Engineer: The target is Histone acetyltransferase HPA2 and related acetyltransferase: MSTYYFVAASERFLTHTDRLEEVFQERLYNYSRAGKPIDFWLVKNPKFLQLDTFQLMISAIPSPTASIISTDEKFIEFLKLRLEFVVKGTFESKNSNSHAILTSIE

The starting antibody Fv, with each chain numbered sequentially, is: VH: EVKLEESGAELVRPGASVTLSCAASGYDFAYYYMHWVKQPPVGGLEWIGTLKPKNGKTAYNQNFKGRATLTADKSSSTAYMELRSLTSEDSAVYYCTRGLSITEILYVNPSADYWGQGTSVTVSS VL: DIQMTQSPSSLSASLGGKVTITCQSSQDVAGLVGWYQHKPGKGPRLLIHYLRRSHPDIPSRFSGSGSGRDYSFSISNLEPEDTATYYCLQSFGSRATFGAGTKLELK

A model of the two together, with the target as the first chain:
């Protein structure tokens, strides 16, 4: 069982924010230098947000939604502080495979 | 559906200029870089440059700086490339492509990479 | 601009075999390398991006690896439709550079 941290907003916001490209590019650069595997992802229309526990949180988010998720809590906290129009949360998953995680919360 | 439709083949004389167009549909044109790529008849693909229509930000391959100009018309969702001072070495197929954004790299199920069909330019006397 | 040195320039291989193509960048590009397949009369097709298949529909016999300045692309279980020219591409910021390409022919 693994804990995932996330921010969520409309897909348009998360894919159209130039500042995010700078953040991701620098973070990927540092990961490559450190030999660290990717542990953050952008997910369109994430199924885990359909859980009852998130319905109030996402009620004000324009559809379609998207989320940036990570196992790194500090990174997600940084994103929450840097991005003015996102919501933050956590979820648990049985899968530790990064590719399968993002659509498996069904 | 994302679609990039490029202008038709060009036959031009040495020393002339040509302007190629790439009409985009199916996505928010202003917010994505549009790249241009040369495919010569002999040799490999060569990146020419890119432009982001929203803010006009450009970057050019040094081999094309001063000869290529990238522009866009947001109202028609059309990107343009002007090549000046053409020589026979500019005879090639030219592609427009919506470049991969850094956020697409991190997608679990990324969108397909999108390319125009290519525009043939022939420079002959 | 960043330079991408791709080798070999051409390959000939047998069906069912495996080939490996390499690219070396002039500076550390942090894994921001793509691998394209290009067939005559068609636009280039992205196969590998950031060491991973670009889309789930890309066959698993295509793979990428590398770090720093040194990157490799492999095709296993070669099939006839794999006859094409293959390019590495680095993309860093808004800028991009292609390798010179590798022409793959199957016997």
């Amino acid at each position: 069982m693994s804990t995932y941290y996330f921010v969520a907003a409309s897909e348009r916001f998360l894919t159209h924010t130039d500042r995010l490209e700078e953040v991701f590019q620098e973070r990927l650069y540092n990961y490559s230098r450190a030999g660290k595997p990717i542990d953050f992802w952008l997910v369109k229309n994430p199924k885990f947000l359909q859980l009852d526990t998130f319905q109030l949180m996402i009620s004000a988010i324009p559809s379609p939604t998207a989320s940036i998720i990570s196992t790194d809590e500090k990174f997600i906290e940084f994103l929450k502080l840097r991005l003015e129009f996102v919501v933050k949360g956590t979820f648990e998953s049985k899968n530790s495979n990064s590719h399968a995680i993002l659509t498996s919360i069904e | 559906e994302v679609k990039l439709e490029e202008s038709g083949a060009e036959l031009v004389r040495p020393g002339a200029s040509v302007t190629l167009s790439c009409a985009a549909s199916g996505y928010d044109f202003a917010y994505y870089y549009m790249h241009w790529v040369k495919q010569p008849p002999v040799g490999g693909l060569e990146w020419i440059g890119t432009l982001k229509p929203k803010n006009g930000k450009t970057a050019y391959n040094q081999n094309f700086k001063g000869r290529a100009t990238l522009t866009a018309d947001k109202s028609s969702s059309t990107a343009y490339m002007e090549l000046r001072s053409l020589t026979s070495e500019d005879s090639a197929v030219y592609y427009c492509t919506r470049g991969l954004s850094i956020t697409e790299i991190l997608y679990v199920n990324p969108s397909a990479d999108y390319w125009g069909q290519g525009t043939s330019v022939t420079v002959s006397s | 601009d960043i330079q991408m040195t791709q080798s070999p320039s051409s390959l000939s291989a047998s069906l069912g075999g495996k080939v490996t193509i390499t690219c070396q960048s002039s500076q550390d590009v942090a894994g921001l390398v793509g691998w394209y397949q290009h067939k005559p009369g068609k636009g280039p097709r992205l196969l590998i991006h950031y060491l991973r298949r670009s889309h789930p529909d890309i066959p698993s016999r295509f793979s990428g690896s590398g770090s720093g300045r040194d990157y490799s692309f492999s095709i296993s279980n070669l099939e006839p439709e794999d006859t094409a020219t293959y390019y590495c591409l680095q993309s860093f910021g808004s800028r991009a550079t292609f390798g010179a390409g590798t022409k793959l022919e199957l016997k």

Analyst: All structures and binding outcomes here are predictions, with no experiment behind them.

Engineer: What does heavy Val108 to His do in CDR-H3?

Analyst: Predicted binding is essentially unchanged, so the starting design remains the incumbent. Valine rests against target Val43 and Leu102. Histidine keeps Leu102, gives up Val43 and forms a backbone hydrogen bond with target Leu42, while heavy Asp28 loses its hydrogen bond to target His16. The gains and losses may cancel.

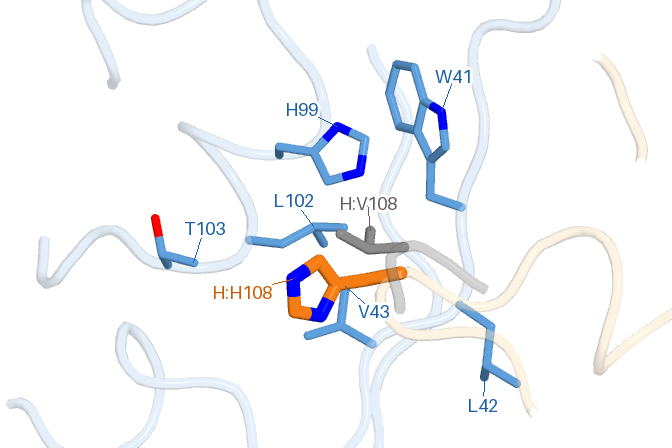
Heavy Val108 to His near target Leu42, Val43 and Leu102, with the old side chain gray, the new one orange and target residues blue. Here and below, any dashes link polar atoms that lie close in one sampled model; the text goes by what most predictions agree on, which may be fewer bonds.

Engineer: And light Phe92 to Tyr, in CDR-L3?

Analyst: It outperforms the start in silico and becomes the incumbent. The ring still lies against target Tyr29 and now also reaches Gln25, whose polar side chain may suit the added hydroxyl. Elsewhere, heavy Ser101 and the backbone of heavy Ile102 gain hydrogen bonds to target Glu21, so part of the benefit may be indirect.

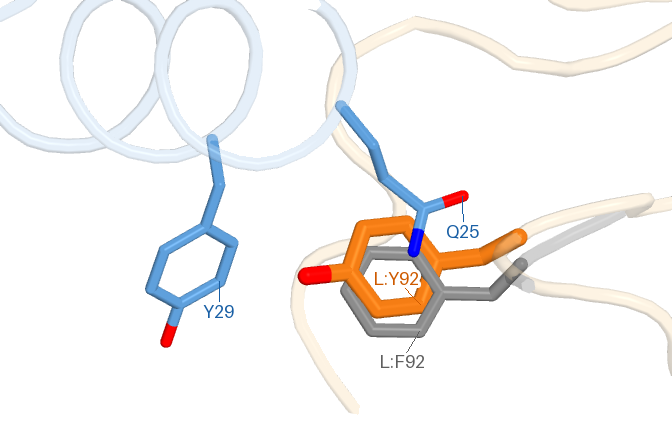
Light Phe92 to Tyr, with target Gln25 and Tyr29.

Engineer: With that carried forward, what about light Tyr50 to Thr in CDR-L2?

Analyst: Predicted binding is far weaker. Tyrosine touches target Leu28 and Ile38, whereas threonine makes no lasting contact, probably being too short to reach this hydrophobic patch. Heavy Ile102 and light Leu32 pick up target Leu28, but the newly gained bonds to target Glu21 disappear.

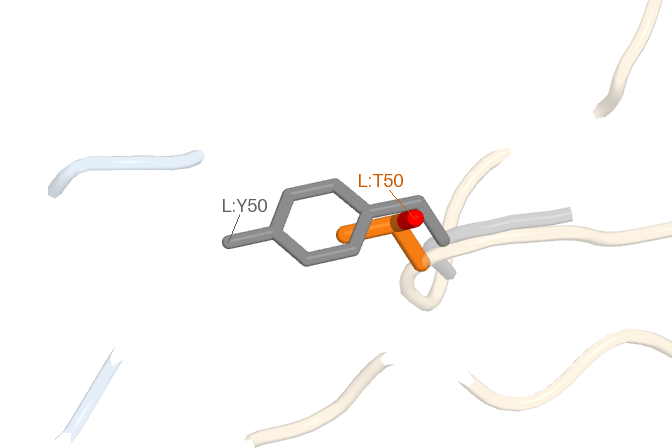
Light Tyr50 to Thr, with the old binder superimposed on the new pose and no target residue near enough to draw.

Engineer: How does heavy Tyr32 to Ile fare in CDR-H1?

Analyst: It scores far below the incumbent. Tyrosine sits against target His16, which isoleucine only grazes, suggesting that a flat ring fits there better than a branched chain. Heavy Ser101 and Ile102 also lose their bonds to target Glu21.

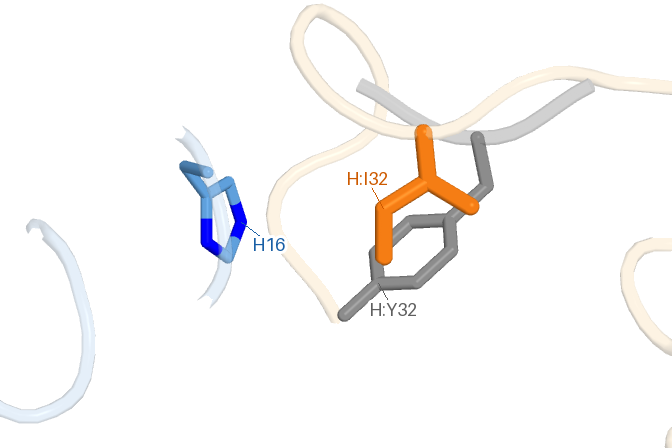
Heavy Tyr32 to Ile, beside target His16.

Engineer: What happens with heavy Ser101 to Asn in CDR-H3?

Analyst: The replacement is computed to be unfavorable. Serine hydrogen-bonds to target Glu21; asparagine hardly engages it, and the neighboring backbone bond from heavy Ile102 goes too. Heavy Lys52 gains a salt bridge to that glutamate, without rescuing the design. Asparagine can donate hydrogen bonds, but its larger side chain may not fit the geometry.

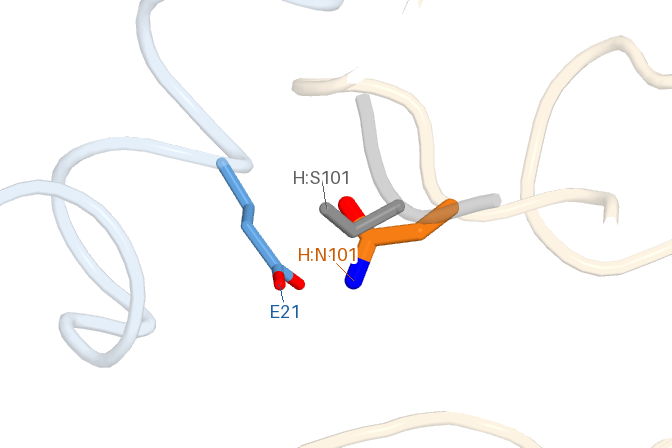
Heavy Ser101 to Asn, beside target Glu21.

Engineer: And light Ala30 to Pro, in CDR-L1?

Analyst: It underperforms in silico. Both residues touch target Tyr29, so the local contact does not explain it. Farther off, heavy Ser101 and Ile102 lose their bonds to target Glu21, and heavy Thr103 leaves target Thr15, which hints at a shift in how the antibody sits.

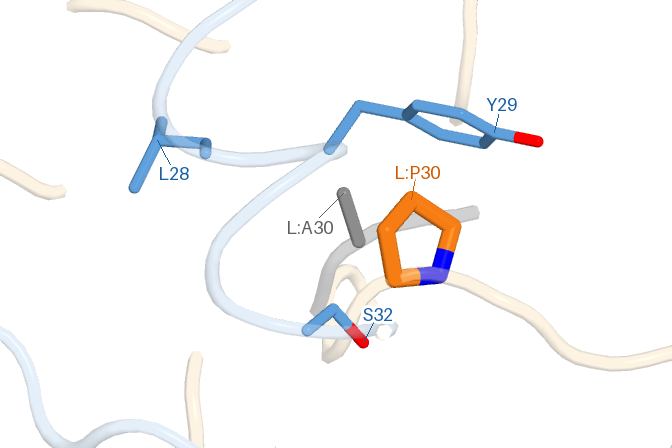
Light Ala30 to Pro, with target Leu28, Tyr29 and Ser32.

Engineer: Back in CDR-H3, what about heavy Val108 to Tyr?

Analyst: It is predicted to weaken binding. In the incumbent, valine nestles among target Trp41, Val43 and Leu102 and shares a backbone hydrogen bond with Leu42. Tyrosine keeps all but Val43, reaches target Thr103 and hydrogen-bonds to target His99, while light Asp28 loses its bond to target Ser32. Since histidine is tolerated, the larger ring may be too bulky, despite its added contacts.

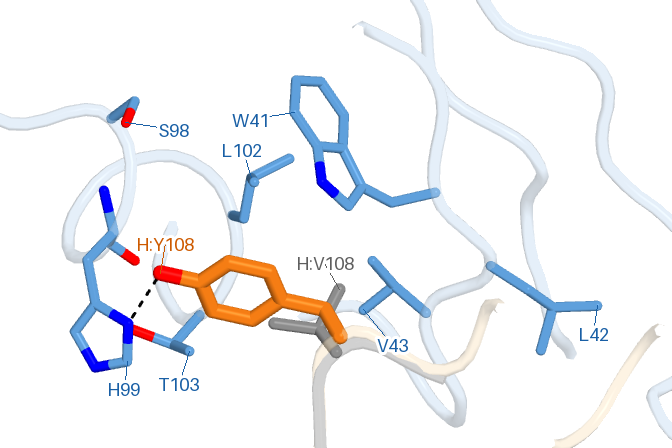
Heavy Val108 to Tyr, among target Trp41, Val43, His99 and Leu102.

Engineer: How about heavy Thr103 to Ile in the same loop?

Analyst: That design scores below the incumbent. Threonine touches target Thr15 and Leu42 and hydrogen-bonds to Glu21 through both backbone and side chain. Isoleucine touches target Thr15, Leu20, Glu21 and Phe24 but makes neither bond, and those from heavy Ser101 and Ile102 vanish too. Hydrophobic contact seems a poor substitute for satisfying this carboxylate.

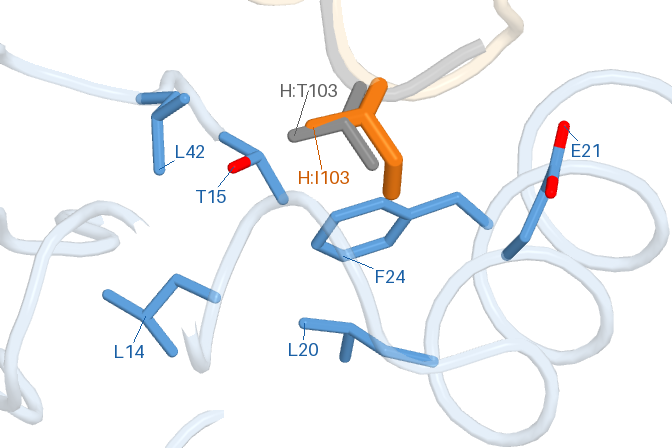
Heavy Thr103 to Ile, with target Thr15, Leu20, Glu21 and Phe24.

Engineer: What does light Asp28 to Ser do in CDR-L1?

Analyst: Predicted binding is weaker. Aspartate leans on target Tyr29 and hydrogen-bonds to Ser32. Serine still bonds to target Ser32, now involving backbone atoms, but lets go of Tyr29. That may contribute, as may the loss of the bonds from heavy Ser101 and Ile102 to target Glu21.

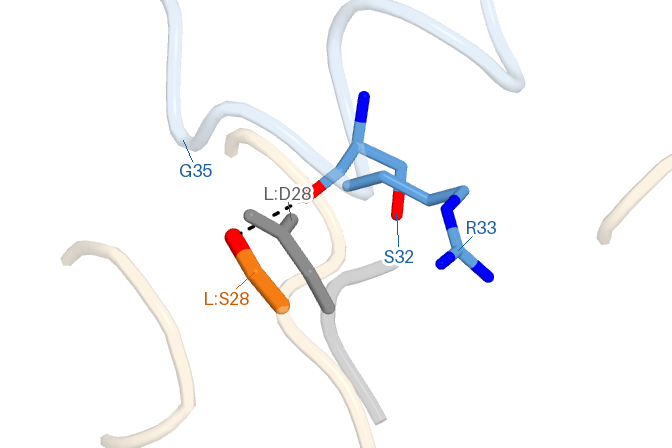
Light Asp28 to Ser near target Ser32 and Arg33, with the old binder superimposed on the new pose.

Engineer: And heavy Ser101 to Arg, in CDR-H3?

Analyst: It is computed to be strongly unfavorable. Serine's hydrogen bond to target Glu21 might seem to invite a salt bridge, but the arginine design cannot be placed reliably, so its contacts are unknown. Together with asparagine, it suggests that this position has little room.

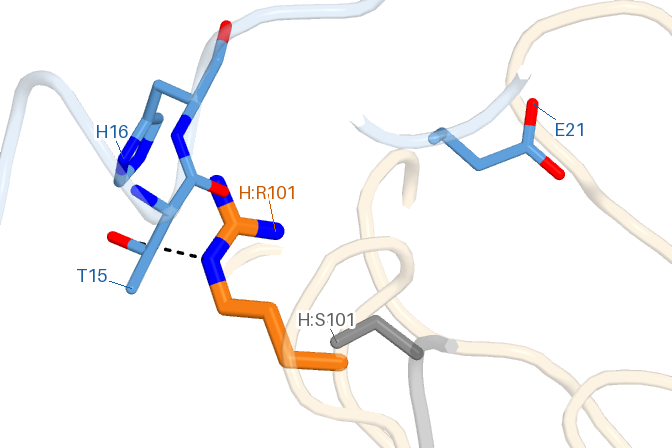
Heavy Ser101 to Arg, with target Thr15, His16 and Glu21.

Engineer: What about heavy Asn109 to Val, farther along that loop?

Analyst: It underperforms by a wide margin in silico. Asparagine has no persistent target contact, while valine meets target Lys44. Yet heavy Ser101 and Ile102 lose their bonds to target Glu21, and heavy Thr103 leaves target Thr15. Asparagine may help shape the loop, though the contacts cannot establish that.

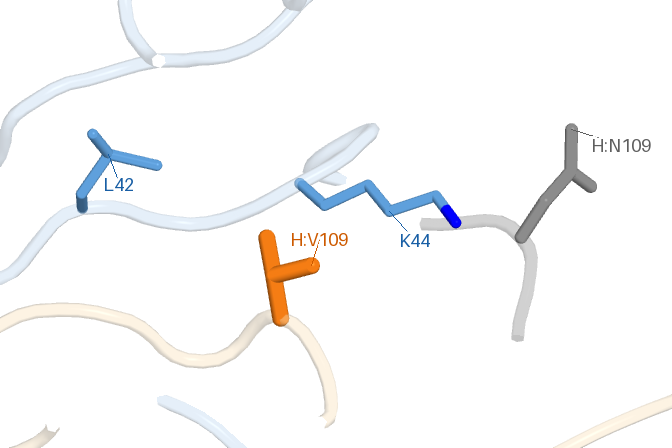
Heavy Asn109 to Val near target Leu42 and Lys44, with the old binder superimposed on the new pose.

Engineer: How does light Ala30 to Val fare in CDR-L1?

Analyst: It scores below the incumbent. Valine trades alanine's contact with target Tyr29 for Leu28 and Ser32, and the same heavy-chain links to target Glu21 and Thr15 break as with proline. Both results suggest that extra bulk here nudges the antibody out of position.

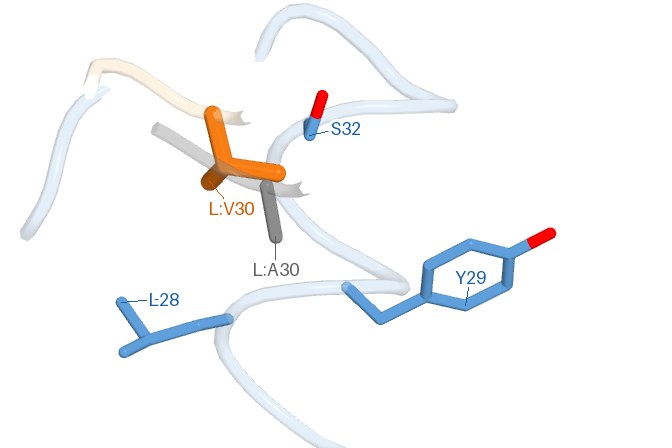
Light Ala30 to Val, with target Leu28, Tyr29 and Ser32.

Engineer: And heavy Tyr31 to Phe, in CDR-H1?

Analyst: Predicted binding is stronger, making this the new incumbent. Phenylalanine keeps the contact with target His16 and adds Glu21, so shedding the hydroxyl may let the ring settle more snugly. Heavy Ser101 loses its bond to target Glu21, which indicates that this particular bond is dispensable.

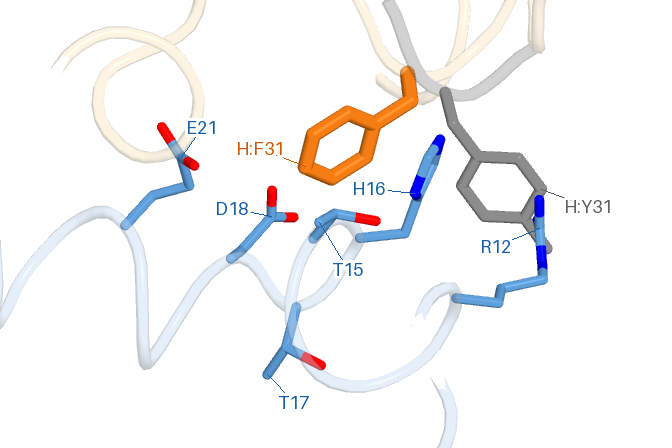
Heavy Tyr31 to Phe, with target Thr15, His16, Thr17 and Glu21.

Engineer: On that design, what does heavy Tyr107 to Asp do in CDR-H3?

Analyst: It is predicted to strengthen binding and is carried forward. Tyrosine lies against target Thr15, Leu42 and Lys44, hydrogen-bonding to the lysine. Aspartate gives up Thr15, keeps Leu42 and forms a salt bridge with Lys44, while heavy Ile102 gains contact with target Glu21. Pairing the charges plausibly outweighs losing the ring.

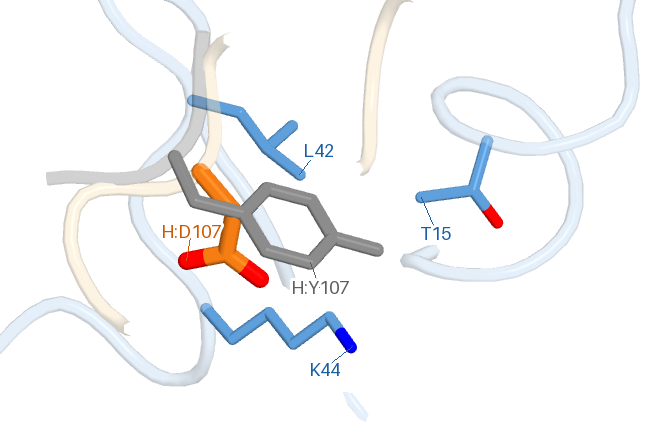
Heavy Tyr107 to Asp, with target Thr15, Leu42 and Lys44.

Engineer: What about the adjacent heavy Leu106 to Phe?

Analyst: It underperforms the incumbent in silico. Leucine touches target Phe24 and Phe40 and pairs its backbone with Leu42. Phenylalanine retains all this and adds target Leu28 and Ile38, so its own contacts offer no clear explanation. Heavy Thr103 moves from target Thr15 to Leu20, possibly a sign of crowding.

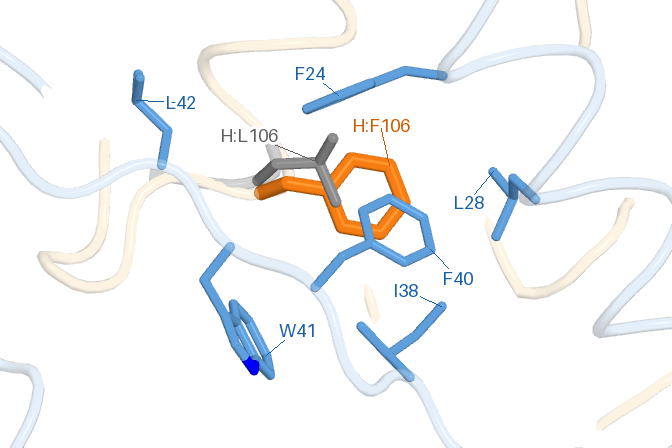
Heavy Leu106 to Phe, among target Phe24, Leu28, Ile38 and Phe40.

Engineer: And heavy Lys54 to His, in CDR-H2?

Analyst: The replacement is computed to be unfavorable. Lysine forms a salt bridge with target Asp18, whereas histidine, shorter and mostly neutral, finds no stable partner. Losing the charge pair is a likely cause, although heavy Phe31 also slips from target Thr15 and Thr17, and heavy Asp28 from target His16.

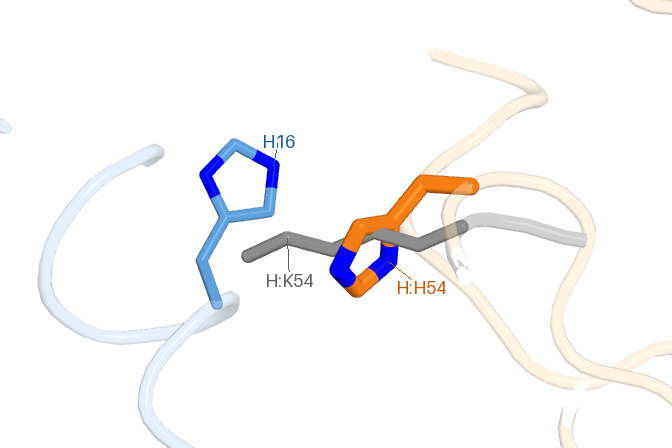
Heavy Lys54 to His near target His16, with the old binder superimposed on the new pose.

Engineer: Which design is best overall?

Analyst: The one combining light Phe92 to Tyr, heavy Tyr31 to Phe and heavy Tyr107 to Asp. It scores far above the start, and its interface is predicted with confidence.

Its sequence is: VH: EVKLEESGAELVRPGASVTLSCAASGYDFAFYYMHWVKQPPVGGLEWIGTLKPKNGKTAYNQNFKGRATLTADKSSSTAYMELRSLTSEDSAVYYCTRGLSITEILDVNPSADYWGQGTSVTVSS VL: DIQMTQSPSSLSASLGGKVTITCQSSQDVAGLVGWYQHKPGKGPRLLIHYLRRSHPDIPSRFSGSGSGRDYSFSISNLEPEDTATYYCLQSYGSRATFGAGTKLELK

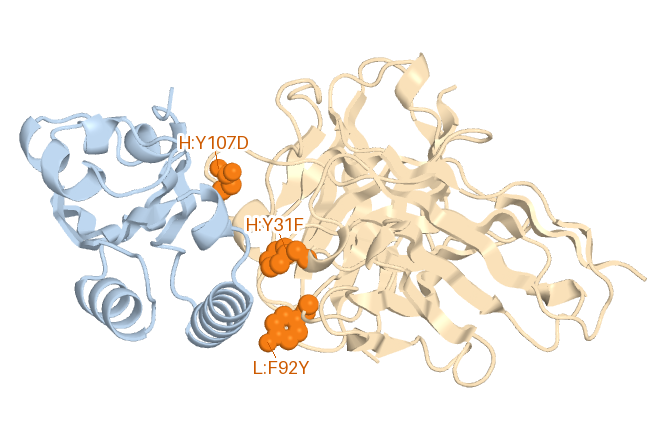
The final complex, with the target pale blue, the binder pale orange and side chains that differ from the start as orange spheres.

Engineer: So what does this target want from a binder?

Analyst: The predictions favor a CDR-H3 that grips both a helix and a strand. On the helix, target Glu21 takes hydrogen bonds from heavy Thr103 and the backbone of heavy Ile102; many designs with weaker predicted binding lose the latter. On the strand, heavy Leu106 and Val108 pair their backbones with target Leu42 and supply moderately sized hydrophobic side chains.

Around that core, they favor complementary charges: heavy Asp107 against target Lys44, heavy Lys52 and Lys54 against target Asp18, and heavy Asp28 against target Arg12. They also favor rings, with heavy Phe31 and Tyr32 at target His16, light Tyr50 at target Ile38 and light Tyr92 at target Tyr29.

They argue against enlarging heavy Ser101 or light Ala30, putting phenylalanine at heavy 106 or tyrosine at heavy 108, and shortening light Asp28. Removing the rings at heavy 32 or light 50, or making heavy Thr103 or Asn109 hydrophobic, is also disfavored. Extra contact alone does not ensure stronger predicted binding, so each replacement should be judged by what it preserves across the whole interface.